# Fitting a minibinder to a transcriptional repressor

An arginine projects from one helix of the target, placing a positive charge beside a surface of leucine, valine and proline side chains. The target is a transcriptional repressor from Actinomycetota, possibly just one domain of it, and the binder is a 66-residue miniprotein.

Target sequence: MPNTEETAAALRVVGYRVTPQRLVIQRTLVELGRHVSAEELLDAVGEQLPNVSLPTVYAALEALGEAGLVRRVAAGRGRALYDARPAEHHHLVCRRCGAVEDLEADVPLTRALSLAAKQGFAPDGAEIVVHGLCSRCAAGR

Starting binder: RVEEKINGFKILTFELPDGRKINVLLYMESGRPIALIWDADGDPSNFEEVELTDEQAQRLIELAEQ

A model of the two together, with the target as the first chain:
């Protein structure tokens, strides 16, 4: 998990100011430890920053995303979820309820990266998104 | 030592002699503590940025722990 110094450095590298909103939003996202919507994040942040607005949350998420501190995951039904875990990991997306879960296994990506390189791409990573139904939706719940 | 506390710290709130409350958020930059300071009932975007010594940052943390 990035500390406050690492968070500040990452923001400045990409040209953003360090602000209370950006630090608190990033810390809150880390502490939540799961995929959340901007609205859920606004509610969680409101305990420390009661005057923060949803547009401010979106702006902070954009800045943190450019800094590599936050990942945006497209959830089902056109929703976006956010995760502060910077390490690459893979996702399961339910097309019915929009739930996003971690894929709990190491998946070798060497073949995919190798094929990209053969096409002249310079790959620096990959992620897998598995689409389907979560356990609750698959059981008809 | 002060770095460890700053890196795990949440917003510190202090009451001033006139009854107003301020928020202070500490972070480290290049080994130096920085304070972001704003009115607790105000807009956090209207903050001041102040570089502190390690001693000053430690004193603020100690006051908040009382």
């Amino acid at each position: 998990m990035p500390n406050t110094e690492e968070t500040a450095a990452a923001l400045r590298v990409v040209g953003y100011r360090v602000t209370p909103q950006r630090l608190v939003i990033q810390r809150t996202l880390v502490e939540l430890g799961r995929h959340v919507s901007a609205e859920e994040l606004l509610d969680a942040v409101g305990e420390q920053l009661p005057n923060v607005s949803l547009p401010t949350v979106y702006a902070a998420l954009e800045a943190l995303g450019e800094a590599g501190l936050v990942r945006r995951v497209a959830a089902g039904r056109g929703r976006a979820l956010y995760d502060a875990r910077p390490a690459e990991h893979h996702h399961l997306v339910c097309r019915r309820c929009g739930a996003v879960e971690d894929l709990e296994a190491d998946v070798p990506l060497t073949r995919a990266l190798s094929l990209a390189a053969k096409q002249g791409f310079a790959p620096d990573g990959a992620e897998i998104v598995v689409h389907g139904l979560c356990s609750r939706c698959a059981a008809g719940r | 030592r002060v770095e460890e506390k700053i890196n795990g710290f949440k917003i510190l709130t202090f009451e001033l002699p006139d009854g107003r409350k301020i928020n202070v958020l500490l972070y480290m930059e290049s080994g130096r503590p920085i304070a972001l300071i704003w009115d607790a009932d105000g807009d956090p975007s209207n903050f001041e940025e102040v570089e502190l010594t390690d001693e000053q940052a430690q004193r603020l943390i100690e006051l908040a722990e009382q």

Every structure and outcome here reflects a computer model's reading of the interface, with nothing measured at the bench. Each round mutates the parent, meaning the best design so far, and is compared with it.

## Round 1: I6K

Problem: Binder I6, in the first helix, only grazes target T4. What does I6K do?

Solution: The mutant is predicted to bind more weakly, so the parent stays. K6 finds no steady partner. Binder F9 and D41 gain contacts, but binder M28 and G31 lose target E5, and binder P44 loses target Q21. A shift in the binder's seating may explain the decline.

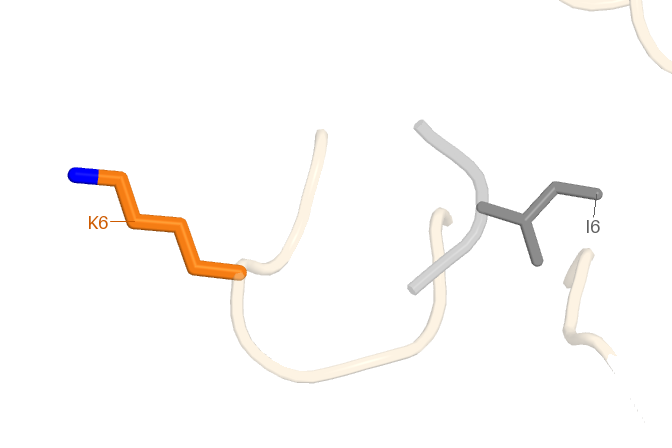
Close-up of I6K with the old binder overlaid on the new pose, old side chain gray and new orange; target residues would be blue, but none is near enough to draw. Only one of the repeated predictions is pictured each time, with dashes for its possible hydrogen bonds; the text counts only contacts that most of the models share.

## Round 2: Y27F+A40V

Problem: Binder Y27, on the second strand, rests against target T4, A8, V18 and L23 and hydrogen-bonds to R12. Binder A40, in a loop, has no steady contact. How does Y27F+A40V compare?

Solution: Predicted affinity is higher, and this becomes the parent. F27 keeps target T4, V18 and L23 but gives up A8 and, lacking a hydroxyl, R12. The backbones of binder V40 and D41 now hydrogen-bond to target N51, and binder F9 engages target V24 and R27. These gains may outweigh losses at target E5 and Q48, though this round cannot credit either mutation alone.

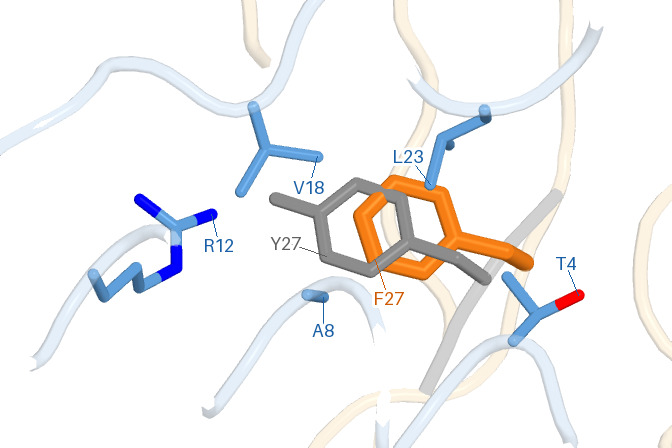
Y27F beside target T4, A8, R12, V18 and L23.

## Round 3: E29L+E49H

Problem: Binder E29 and E49, on the second and fourth strands, form salt bridges with target R12, and E29 also lies against it. What follows from E29L+E49H?

Solution: The pair is predicted to bind far worse and is dropped. L29 merely brushes target E5, A8 and R12, while H49 has no lasting contact. Leaving the arginine without its acidic partners is the likely cost, which a new hydrogen bond from binder S45 to target Q21 does not repay.

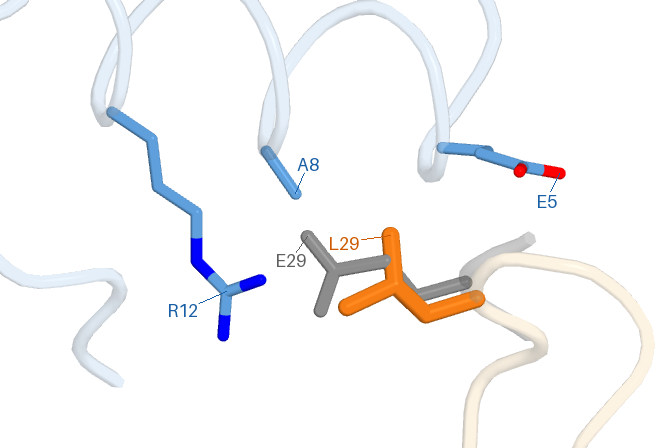
E29L beside target E5, A8 and R12.

## Round 4: D39L

Problem: Binder D39, on the third strand, makes no steady contact with the target. Does D39L matter?

Solution: It is predicted to boost binding and is carried forward. L39 makes no steady contact either, so the interface offers no explanation. Leucine generally suits a strand better than aspartate does, which might help the binder's own fold.

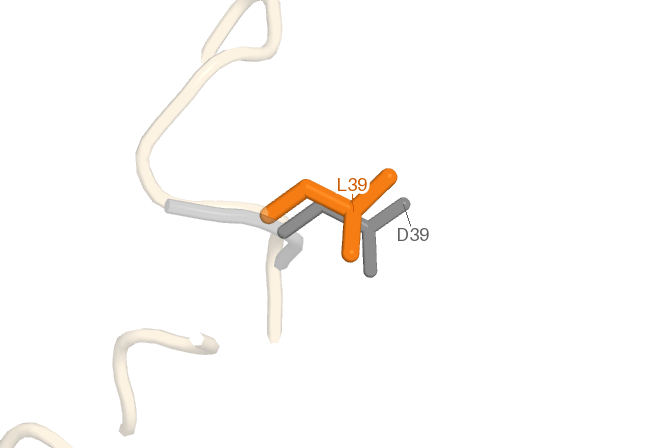
D39L, with no target residue near enough to draw.

## Round 5: D41E+S45D

Problem: In a binder loop, D41 hydrogen-bonds through its backbone to target N51, and S45 skims target R17 and Q21. How does D41E+S45D fare?

Solution: It ranks worse, and the parent stands. E41 retains the backbone bond and D45 hydrogen-bonds to target Q21, but binder W38 loses target L49 and binder P44 loses target P20. The new polar contact seems a poor trade for that nonpolar packing.

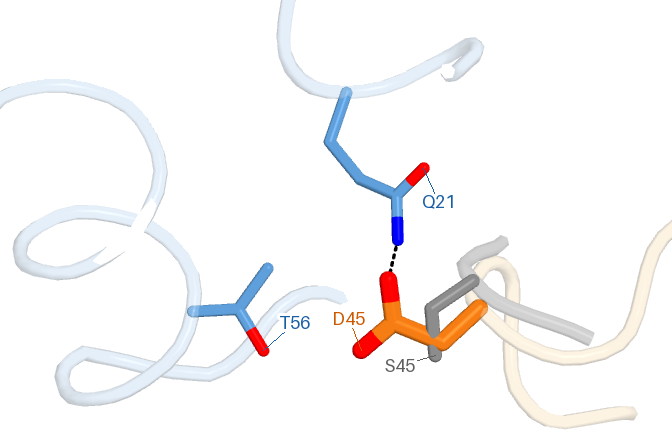
S45D beside target Q21 and T56.

## Round 6: L25W

Problem: Binder L25, on the second strand, sits against target P20 and L23. What happens with the larger ring of L25W?

Solution: Predicted affinity is much lower, and the mutation is discarded. W25 reaches target T4, L23, V24 and R27 and hydrogen-bonds to T4, but leaves P20. Meanwhile binder F9 loses target T4, L23 and V24. The tryptophan appears to crowd its neighbor off a surface that was already covered.

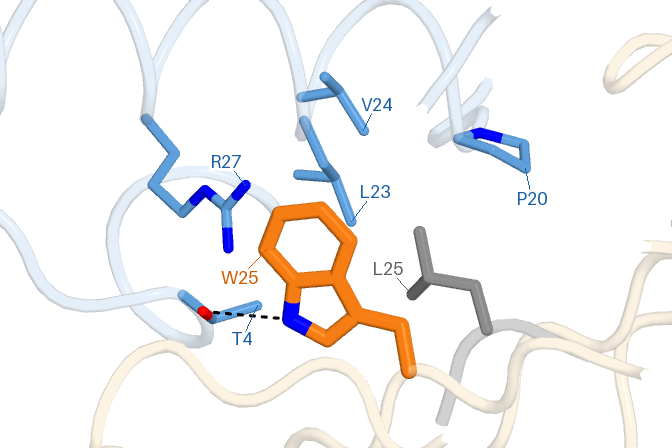
L25W beside target T4, P20, L23, V24 and R27.

## Round 7: F27Y

Problem: Binder F27 lies on target T4, V18 and L23. What does restoring the hydroxyl with F27Y do?

Solution: Predicted binding is about the same, so F27 remains. Y27 recovers target A8 and the hydrogen bond to R12, perhaps only offsetting the cost of taking a hydroxyl out of water. Since either ring serves, A40V is the likelier source of the gain in round 2, although the parent has since acquired D39L.

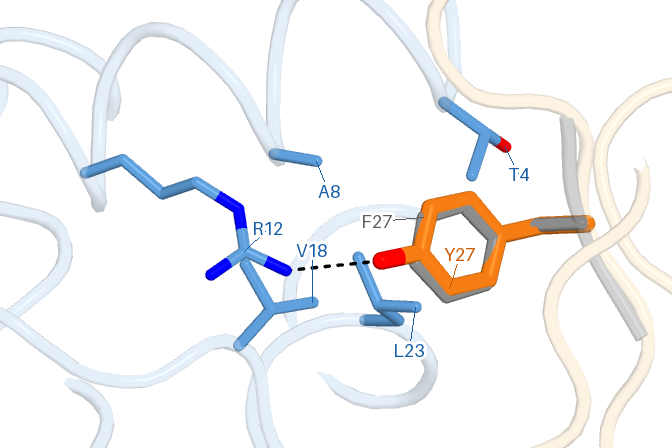
F27Y beside target T4, A8, R12, V18 and L23.

## Round 8: F9L+E29D

Problem: Binder F9, in a loop, covers target T4, L23, V24 and R27, with a backbone hydrogen bond to R27. Binder E29 leans on target R12 and pairs with its charge. What comes of F9L+E29D?

Solution: The design is predicted to bind much more weakly and is set aside. L9 loses target V24 and the backbone bond. D29 keeps the salt bridge but no longer rests against the arginine, and binder P44 slips off target P20. Both smaller side chains may fit less snugly, and their effects cannot be separated.

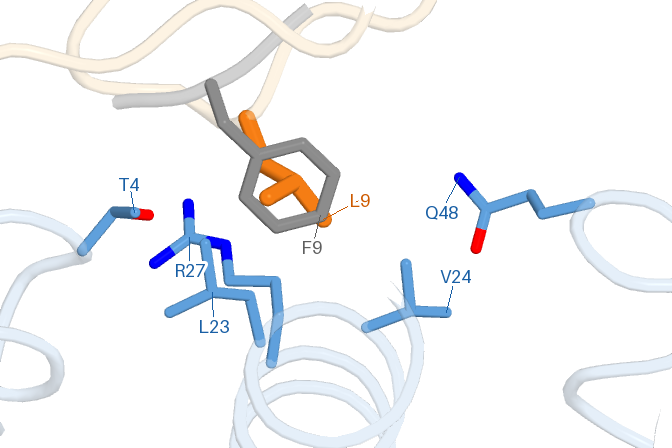
F9L beside target T4, L23, V24, R27 and Q48.

## Round 9: S30A

Problem: Binder S30, in a loop, makes a backbone hydrogen bond to target E5. What is the effect of S30A?

Solution: The ranking barely moves, and the parent is kept. A30 makes the same backbone bond, so the serine hydroxyl looks dispensable.

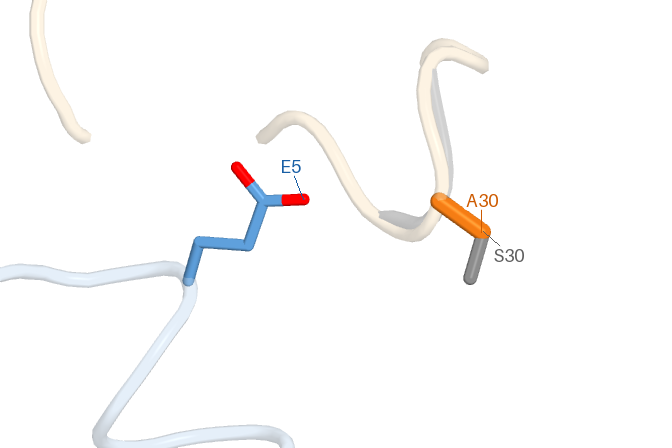
S30A beside target E5.

## Round 10: G42S

Problem: Binder G42, a loop residue, lightly touches target N51. How does G42S compare?

Solution: The mutant is predicted to bind more tightly and becomes the parent. S42 itself still only grazes target N51, and binder D41 loses its bond there. However, binder D43 now hydrogen-bonds to the side chain and backbone of target S53, and binder L36 gains target V18. Replacing flexible glycine may settle the loop in a shape that presents D43 to the target.

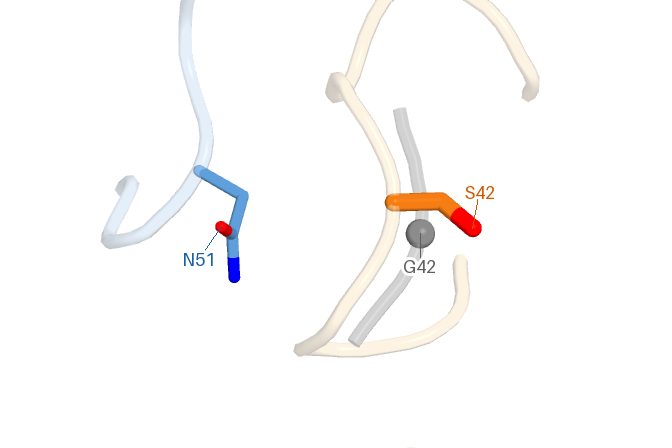
G42S beside target N51.

## Round 11: D43Y+P44L

Problem: In the same loop, binder D43 hydrogen-bonds to target S53 and T56, while binder P44 nestles against target P20, Q21, L49 and V52. What does D43Y+P44L do?

Solution: It is predicted to diminish binding sharply and is not kept. Y43 has no steady contact, L44 holds only target Q21 and L49, and binder I11 and W38 lose target Q48 and L49, respectively. Losing the aspartate's hydrogen bonds, the proline's rigid shape, or both could be responsible.

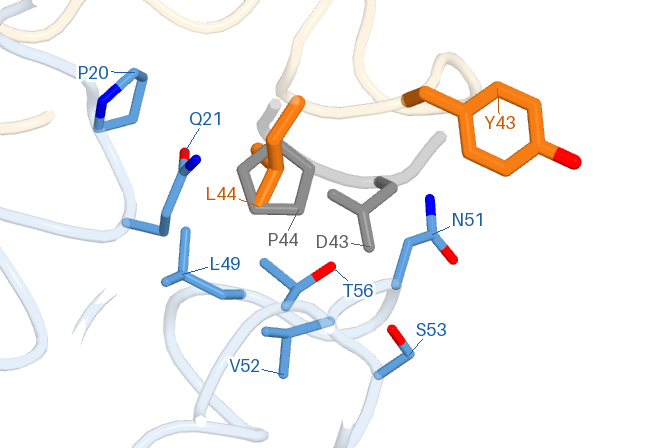
P44L and D43Y beside target P20, Q21, L49, N51, V52, S53 and T56.

## Round 12: F47V

Problem: Binder F47, in a loop, spans target R17, T19 and P20. How does the smaller side chain of F47V fare?

Solution: Predicted affinity is essentially unchanged, and F47 stays. V47 keeps target T19 and P20 but not R17, while binder F27 picks up target A8. The ring's extra reach apparently adds little.

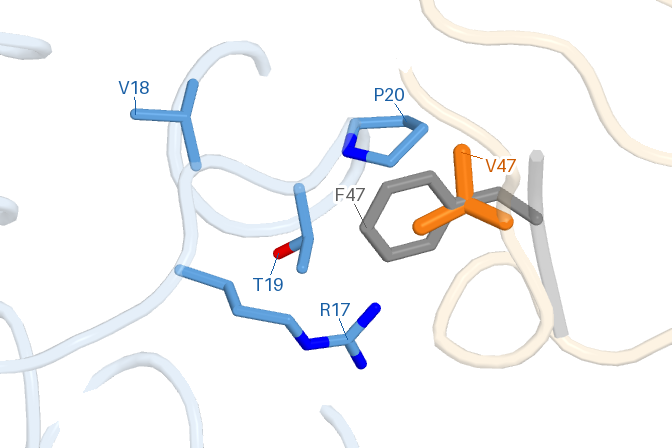
F47V beside target R17, V18, T19 and P20.

## Round 13: E49K

Problem: Binder E49 forms a salt bridge with target R12. What happens when E49K reverses its charge?

Solution: The mutant ranks far worse and is dropped. K49 puts a positive charge near the arginine, presumably turning attraction into repulsion. Together with round 3, this argues for an acid at this position.

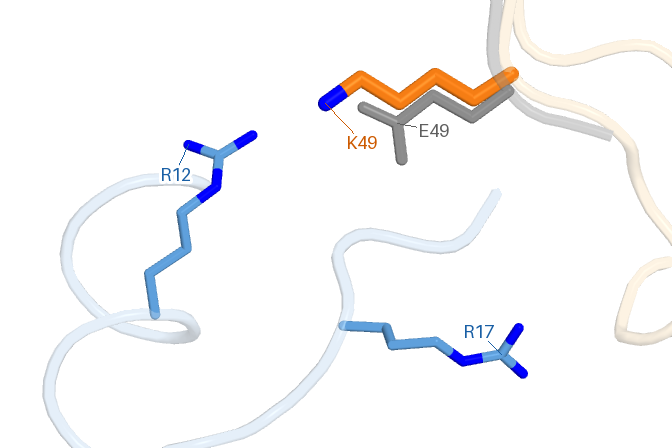
E49K beside target R12 and R17.

## Round 14: S42T

Problem: Binder S42 just brushes target N51. Does the added methyl group of S42T make a difference?

Solution: Binding is predicted to hold level, so serine remains. T42 touches target N51 just as lightly, consistent with a position that shapes the loop and accepts either small polar residue.

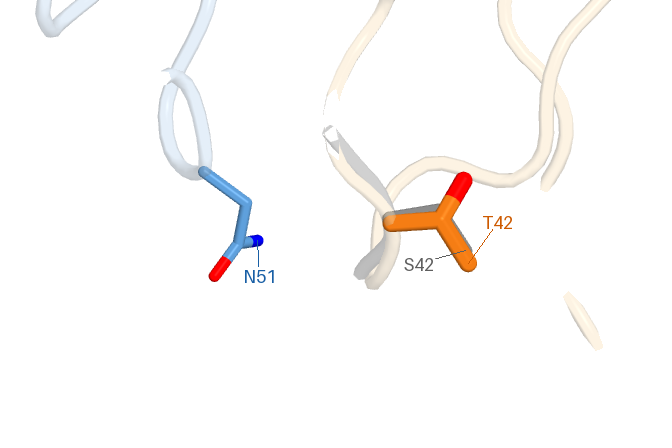
S42T beside target N51.

## Round 15: S30E

Problem: The backbone of binder S30 hydrogen-bonds to target E5. What does S30E, which introduces an acid, do here?

Solution: It ranks alongside the parent, which is retained. E30 loses the bond and barely meets target E5, suggesting that this contact contributes little.

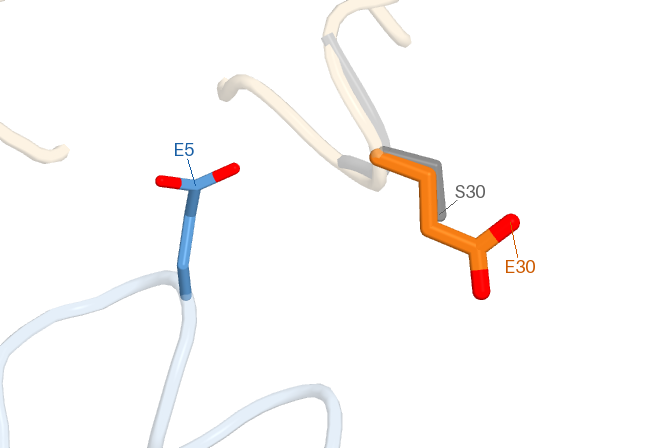
S30E beside target E5.

## Round 16: S30A+F47L

Problem: Binder S30 has its backbone bond to target E5, and binder F47 lies across target R17, T19 and P20. How does S30A+F47L compare?

Solution: There is no clear change in predicted affinity, and the parent stays. A30 preserves the bond, while L47 contacts only target T19. Binder F27 gains target A8, and binder F9, I11 and D43 each give up some contact. Both mutated positions again look tolerant.

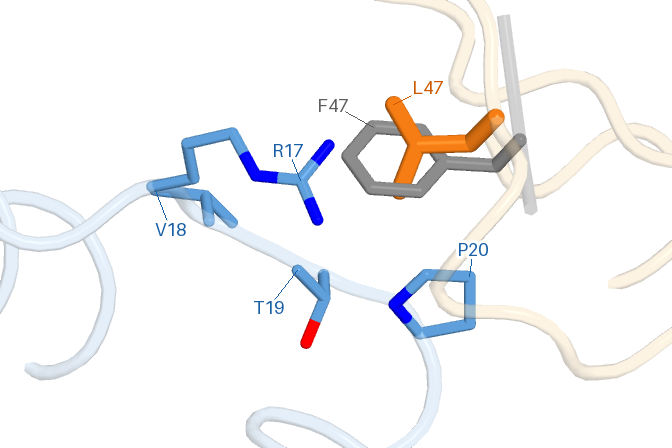
F47L beside target R17, V18, T19 and P20.

## The resulting design

The best design comes from round 10 and carries Y27F+D39L+A40V+G42S. It is predicted to bind far better than the starting binder, and its interface is modelled with confidence.

Final binder: RVEEKINGFKILTFELPDGRKINVLLFMESGRPIALIWLVDSDPSNFEEVELTDEQAQRLIELAEQ

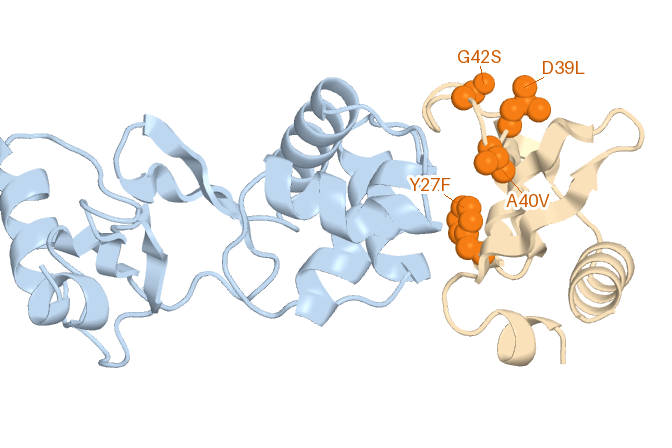
The whole final complex, with the target pale blue, the binder pale orange and side chains that differ from the start as orange spheres.

## What does this target want from a binder?

The predictions favor acidic partners for target R12, supplied by glutamates at binder positions 29 and 49. The evidence is most direct at 49, where lysine alone is very costly.

They also favor well-fitted nonpolar cover for target T4, V18, P20, L23, V24 and L49. On the binder, this means phenylalanine at 9, leucine at 25 and either phenylalanine or tyrosine at 27, supported by L36 and W38, which were never varied.

Along target N51 to T56, the preferred binder loop has valine at 40, serine or threonine at 42, aspartate at 43 for hydrogen bonding and proline at 44 for packing, though the last two were only changed together. Just before it, leucine outranks aspartate at 39 without a steady target contact. Binder positions 30 and 47 accept the substitutions tried.

The predictions disfavor removing the acids around target R12, tryptophan at binder position 25, lysine at 6, and new polar contacts that come at the expense of existing nonpolar packing.